Student: The target is a Fido domain-containing protein from Chlamydiota.

Target sequence: MIFLSVEEVILIHDHLVSAYGGLHGIRDMGLLVSAIEMPKTTMFGEYLHESIFDKSSAYLFHIVCNHAFLDGNKRTGAAATLIFLSQNDCKMKYDMREFEEMVCRVAQGLFSKEEISNFLKHQDK

Starting minibinder: SFTKEDLKKEVKRDERIFSLLIEVAQQMANSGSGGSLLADSDDSDISEEAAYKAVEKVKEASKEFLKKMIKRRLKEIAQ

Predicted structure:
Amino acid sequence: MIFLSVEEVILIHDHLVSAYGGLHGIRDMGLLVSAIEMPKTTMFGEYLHESIFDKSSAYLFHIVCNHAFLDGNKRTGAAATLIFLSQNDCKMKYDMREFEEMVCRVAQGLFSKEEISNFLKHQDK
Amino acid sequence: SFTKEDLKKEVKRDERIFSLLIEVAQQMANSGSGGSLLADSDDSDISEEAAYKAVEKVKEASKEFLKKMIKRRLKEIAQ
Repeated sequence: MIFLSVEEVILIHDHLVSAYGGLHGIRDMGLLVSAIEMPKTTMFGEYLHESIFDKSSAYLFHIVCNHAFLDGNKRTGAAATLIFLSQNDCKMKYDMREFEEMVCRVAQGLFSKEEISNFLKHQDK
Repeated sequence: SFTKEDLKKEVKRDERIFSLLIEVAQQMANSGSGGSLLADSDDSDISEEAAYKAVEKVKEASKEFLKKMIKRRLKEIAQ
């Protein structure tokens, strides 16, 4: 399984802010590191987030909700999640309007990691 | 301690991330009017043309980043 590094997420963030607007910069490096390490966290030798969709859900939830960047937390979390899935050979097709709506609900505190994982499991056919 | 081999690995990693990021940006542009997720305003859609311009901005930013990073790293190696 290929995980994202903190450096890779910072690259994603910087490019998205440059292209779509917003303030560059990291508000809290500790919260960023915490968010990026969550999918890799183990307890008693087992992943806290077992499936690739649980790990992807953890990336999305913690990048968006930890608010580690000054701006672009939603778009960075969304892009990081899709990149993580794609680089691990999960070629998912989502309705991007529904996906964006889901991410906005996560940012509002209305969507749990379990609900995110369930969303990510289901491809738009 | 930073070597030419370290630079090759860093370039490969960054190129992989940029390639995937461009694909994600294209997916979002192809979904029709750009969503509030990628725009600065939560209440406005961006035009399809503006969404594709943002994809081109990502492509150009990644090229410029790689040029600057390689130049900087080569100076560090030469020291």

Tutor: Nothing here is measured; all structures and effects on binding are a model's predictions.

Student: The first step changes the binder's aspartate 14 to glutamine and aspartate 45 to asparagine. Asp14, in helix 1, rests against target Leu11, while loop residue Asp45 grazes target Arg97. Is predicted binding up, down or flat?

Tutor: Flat. Gln14 only brushes Leu11 and Asn45 has no lasting contact, suggesting neither charge is essential. The template, meaning the best design so far, remains the starting sequence.

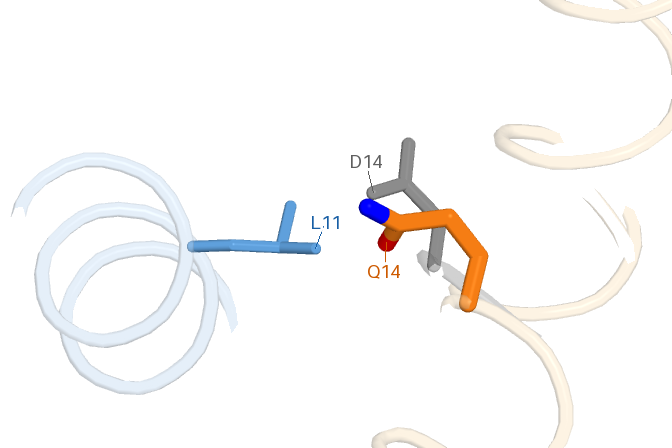
Aspartate 14 to glutamine beside target Leu11, with the old side chain gray, the new orange and target residues blue. Here and below, any dashes link polar atoms that lie close in one sampled model; some don't hold up in repeat predictions, and the text doesn't count them.

Student: Next come methionine 28 to tyrosine and phenylalanine 65 to leucine. Met28, in helix 1, meets target Met96; Phe65, in helix 2, meets target Leu11 and His15. Does this improve predicted binding, or is it a liability?

Tutor: Neither; it's about neutral, so the template stays. Tyr28 adds target Glu100 while Leu65 loses Leu11, perhaps an even trade.

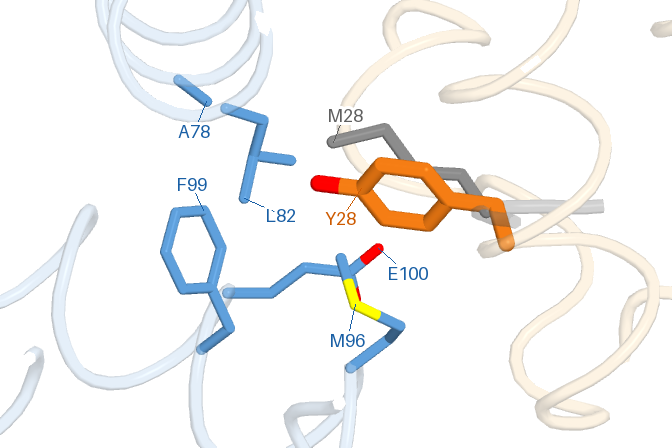
Methionine 28 to tyrosine, near target Met96, Phe99 and Glu100.

Student: Take leucine 21 to phenylalanine with alanine 51 to tryptophan. Leu21, in helix 1, nestles among target Ile12, His15, Leu16 and Ile83; Ala51, in helix 2, has no stable contact. Is predicted binding worse than the template's?

Tutor: Yes, far worse, with no reliable bound arrangement. The phenyl ring may crowd leucine's pocket, though the tryptophan could contribute.

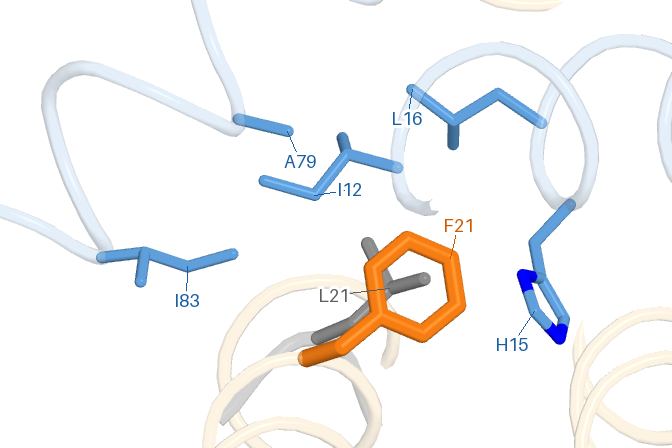
Leucine 21 to phenylalanine, among target Ile12, His15, Leu16 and Ile83.

Student: What about arginine 16 to alanine and alanine 25 to phenylalanine, in helix 1? Arg16 forms a salt bridge with target Glu8 and a hydrogen bond with Gln87; Ala25 skims target Tyr20. Up, down or flat?

Tutor: Predicted binding is sharply down, and the binder's placement is uncertain. Lost polar bonds, added bulk or both could be responsible.

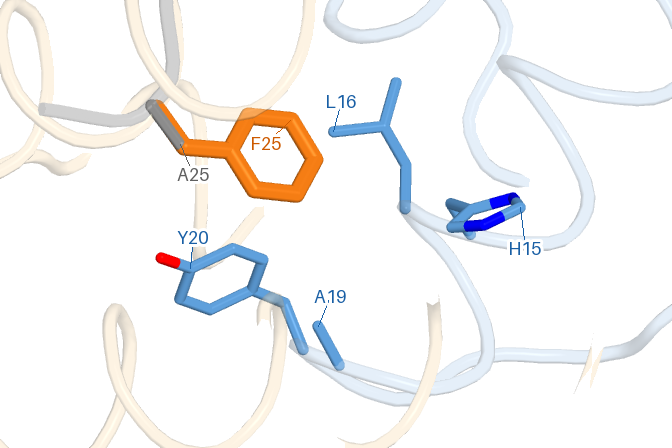
Alanine 25 to phenylalanine, near target Leu16, Ala19 and Tyr20.

Student: Now leucine 21 to tyrosine, in the pocket around target Ile12, accompanies serine 36 to tyrosine, at a loop position grazing target Glu100. Improvement or liability?

Tutor: A large predicted liability, with no convincing complex. The pocket may accommodate neither a broad ring nor its hydroxyl, though Tyr36's share is unknown.

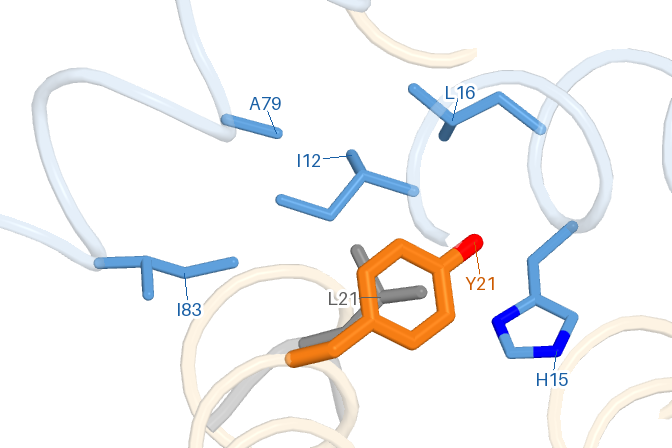
Leucine 21 to tyrosine, among target Ile12, Leu16 and Ile83.

Student: Consider isoleucine 17 to valine with leucine 21 to arginine. Ile17 lies against target Glu8 and Ile12, one helical turn from Leu21 and its pocket. Is this variant worse than the template?

Tutor: Yes, it is predicted to bind far worse, and no dependable structure emerges. Burying arginine's charge among hydrophobic residues is probably costly, and valine may give up some packing.

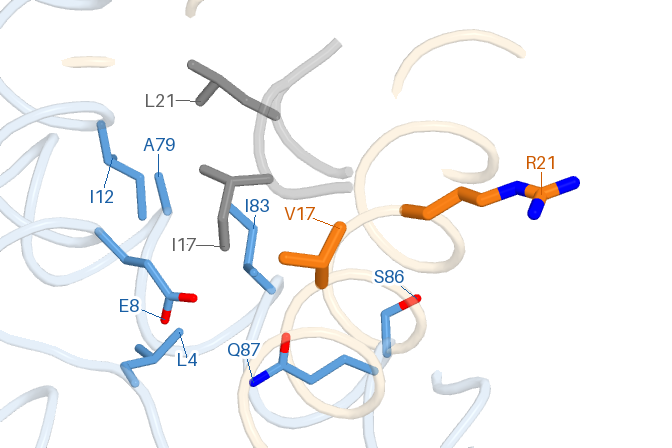
Leucine 21 to arginine and isoleucine 17 to valine, overlaid on the earlier pose near target Glu8, Ile12 and Ile83.

Student: In helix 1, Asp14 touches target Leu11, and Val24 touches target Ala79 and Leu82. After aspartate 14 to leucine and valine 24 to aspartate, is computed binding up, down or flat?

Tutor: Far down, without a trustworthy pose. Asp24 is the likelier cause, since a carboxylate would shed water to face nonpolar side chains.

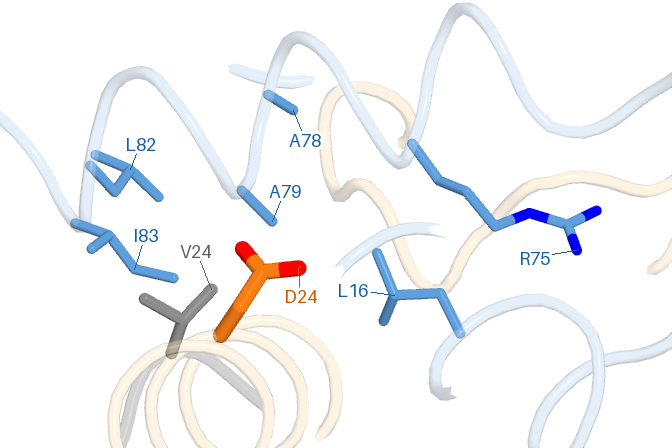
Valine 24 to aspartate, overlaid on the earlier pose near target Ala79 and Leu82.

Student: Another step pairs leucine 21 to threonine, in the same pocket, with serine 33 to lysine, where the loop brushes target Arg97. Does that help or hurt?

Tutor: It hurts predicted binding greatly. Thr21 keeps target Ile12, His15 and Leu16 but misses Ile83, and Lys33 finds no steady partner. With larger, charged and smaller replacements all faring poorly, the pocket seems to prefer leucine's shape and hydrophobicity, although each variant carries a second change.

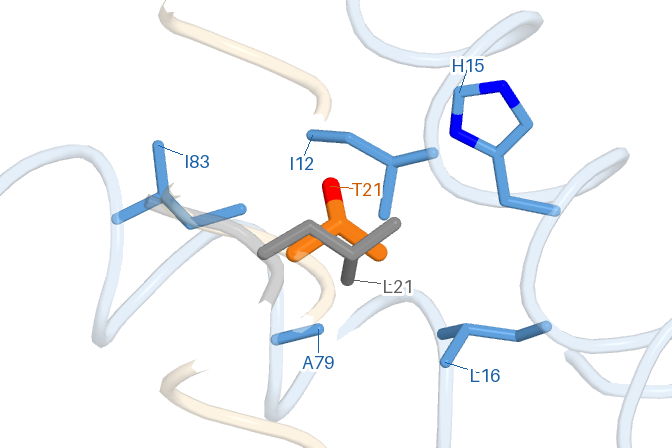
Leucine 21 to threonine, among target Ile12, His15, Leu16 and Ile83.

Student: Then come leucine 37 to tyrosine and alanine 54 to tyrosine. Loop residue Leu37 contacts target Ala78, Glu100 and Val103; Ala54, in helix 2, contacts target Tyr20. Is modelled binding worse than the template's?

Tutor: Yes, much worse. Tyr37 hydrogen-bonds to Glu100 but loses Ala78 and Val103. Tyr54 spreads over target Leu16, Ala19 and Tyr20, while binder Leu38 leaves Tyr20. The rings may displace the loop.

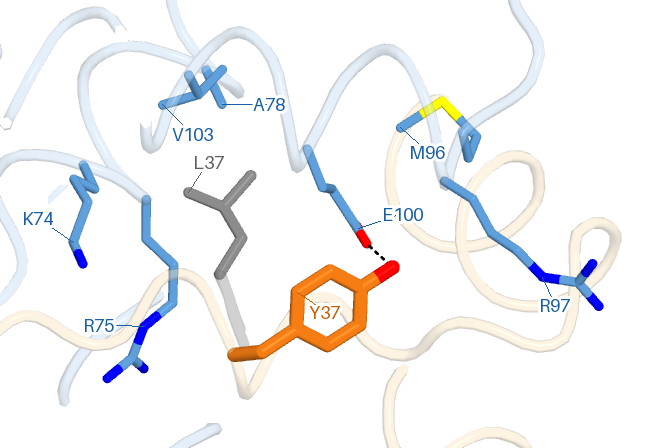
Leucine 37 to tyrosine, near target Ala78, Glu100 and Val103.

Student: Ser36 lightly touches target Glu100, and Ala54 sits against target Tyr20. With serine 36 to alanine and alanine 54 to arginine, is predicted binding up, down or flat?

Tutor: Up, and both changes enter the template. Ala36 makes no steady contact, while Arg54 lies along target Ala19 and Tyr20. Binder Ser33 gains a hydrogen bond to Glu100, though Leu37 and Leu38 lose some packing. Arginine's long stem may cover the surface while its charge stays exposed, but either change could drive the gain.

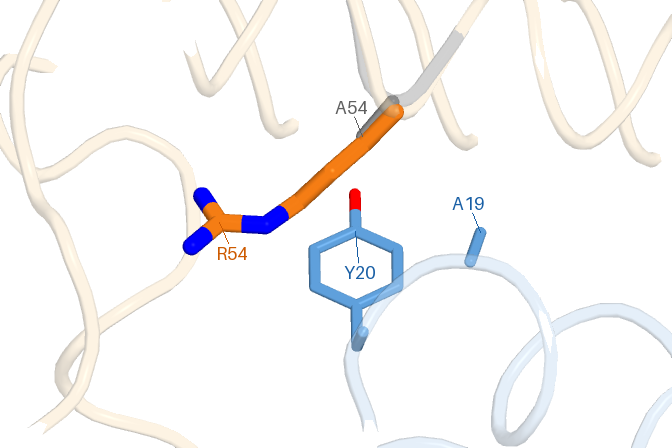
Alanine 54 to arginine, beside target Ala19 and Tyr20.

Student: How about phenylalanine 18 to leucine with leucine 37 to valine? Phe18, in helix 1, covers target Leu11 and His15, and Leu37 now leans on target Glu100. Improvement or liability?

Tutor: It improves predicted binding, so both carry forward. Leu18 keeps the same partners. Val37 reaches target Lys74, Arg75, Glu100 and Val103, and binder Leu38 settles against target Leu16 and Tyr20. Compact valine plausibly seats the loop better, though Leu18 may also help.

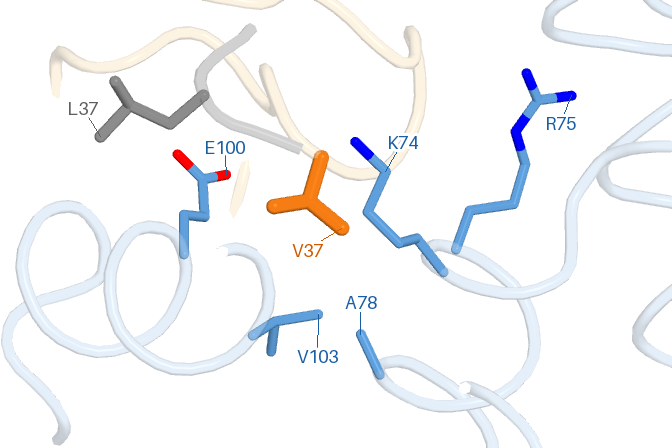
Leucine 37 to valine, with the old binder overlaid on the new pose near target Lys74, Arg75, Glu100 and Val103.

Student: Next are aspartate 14 to glutamate and alanine 39 to valine. Asp14 meets target Leu11, and loop residue Ala39 skims target Tyr20 and Arg75. Is this worse than the template?

Tutor: Yes, far worse in the predictions. Glu14 keeps Leu11 and Val39 presses on Tyr20, but binder Leu38 loses target Leu16, and binder Asp42 approaches target Asp71. A shifted loop and repulsion between those acids may explain it.

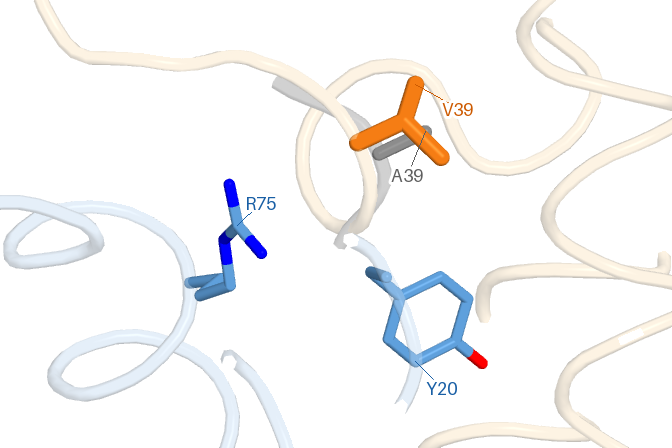
Alanine 39 to valine, beside target Tyr20 and Arg75.

Student: In helix 1, Leu20 contacts target Ile83 and Gln87, and Val24 contacts target Ala79 and Leu82. After leucine 20 to glutamine and valine 24 to proline, is expected binding up, down or flat?

Tutor: Steeply down, with no credible placement. Proline lacks the backbone hydrogen that helical bonding needs and may distort the helix, while glutamine probably weakens hydrophobic packing.

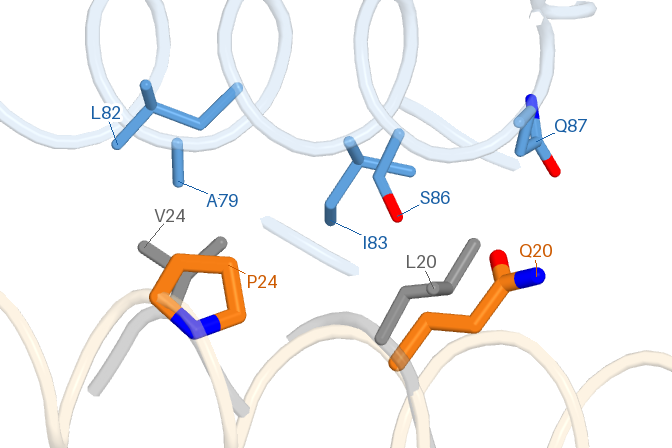
Leucine 20 to glutamine and valine 24 to proline, near target Ala79, Leu82, Ile83 and Gln87.

Student: In the loop, Ala36 grazes target Glu100, and Val37 meets target Lys74, Arg75, Glu100 and Val103. Do alanine 36 to glutamate and valine 37 to alanine improve binding, or are they a liability?

Tutor: A predicted liability, so the template stands. Glu36 only brushes target Tyr20 and Arg75, Ala37 retains just Glu100, and binder Leu38 leaves target Leu16 and Tyr20. Alanine may be too small to anchor the loop.

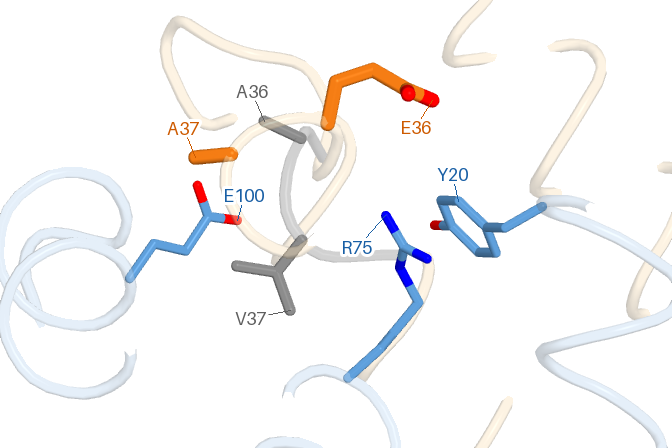
Valine 37 to alanine and alanine 36 to glutamate, with the old binder overlaid on the new pose near target Tyr20, Arg75 and Glu100.

Student: Take alanine 61 to leucine and phenylalanine 65 to tyrosine, in helix 2. Ala61 scarcely reaches target His15, while Phe65 lies against it and Leu11. Is this variant worse than the template?

Tutor: No, it's predicted to bind better and becomes the template. Leu61 reaches target Ser18 and Ala19, and Tyr65 preserves both ring contacts. Leucine probably fills unused space, although the two contributions aren't separated.

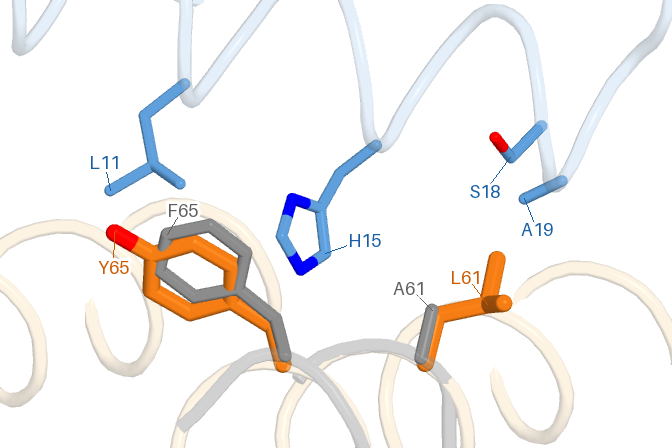
Phenylalanine 65 to tyrosine and alanine 61 to leucine, beside target Leu11, His15, Ser18 and Ala19.

Student: Asp14 still touches target Leu11, and Ser33 hydrogen-bonds to target Glu100. With aspartate 14 to threonine and serine 33 to threonine, is predicted binding up, down or flat?

Tutor: Flat, so neither is kept. Both threonines make only glancing contact, and binder Arg16 loses its bonds to target Glu8 and Gln87. New contacts may compensate, including a hydrogen bond from binder Arg13 to the backbone of target Phe3.

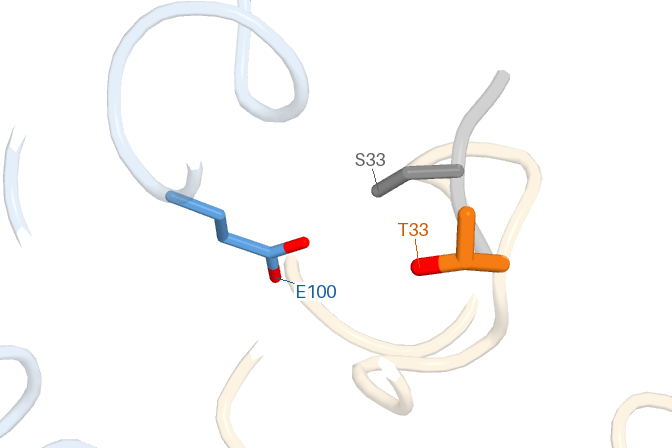
Serine 33 to threonine, beside target Glu100.

Student: Which design is best overall?

Tutor: The one carrying Leu18, Ala36, Val37, Arg54, Leu61 and Tyr65. It is predicted to bind far better than the start, with a confidently modelled interface.

Final sequence: SFTKEDLKKEVKRDERILSLLIEVAQQMANSGSGGAVLADSDDSDISEEAAYKRVEKVKELSKEYLKKMIKRRLKEIAQ

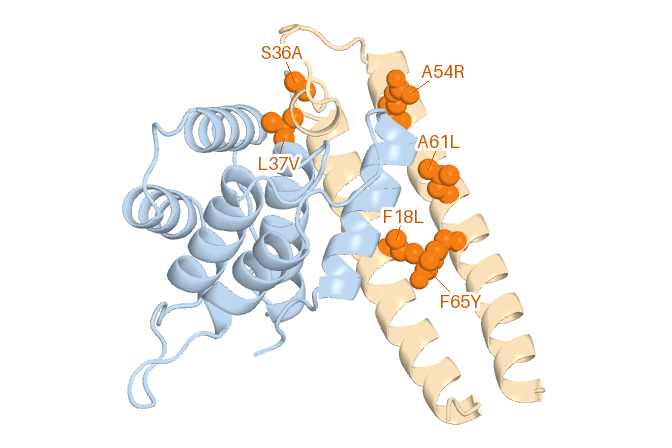
The final complex, with the target pale blue, the binder pale orange and side chains differing from the start as orange spheres.

Student: So what does this target want from a binder?

Tutor: The predictions favor an intact helix with an aliphatic face. Binder Ile17, Leu18, Leu20, Leu21 and Val24 cover the target's patch around Leu11, Ile12, Leu16, Ala79 and Ile83, with Arg16 offering polar bonds at the edge. In the loop, they favor a compact hydrophobic residue at 37, by target Val103, and leucine at 38, against target Tyr20. On helix 2, they favor longer side chains at 54 and 61, reaching target Ser18 through Tyr20, and an aromatic ring fits at 65.

Because the changes come in pairs, individual preferences remain inferences. Still, the predictions argue against rings or polar residues at 21, aspartate or proline at 24, tyrosine or alanine at 37, and extra bulk at 25 or 39.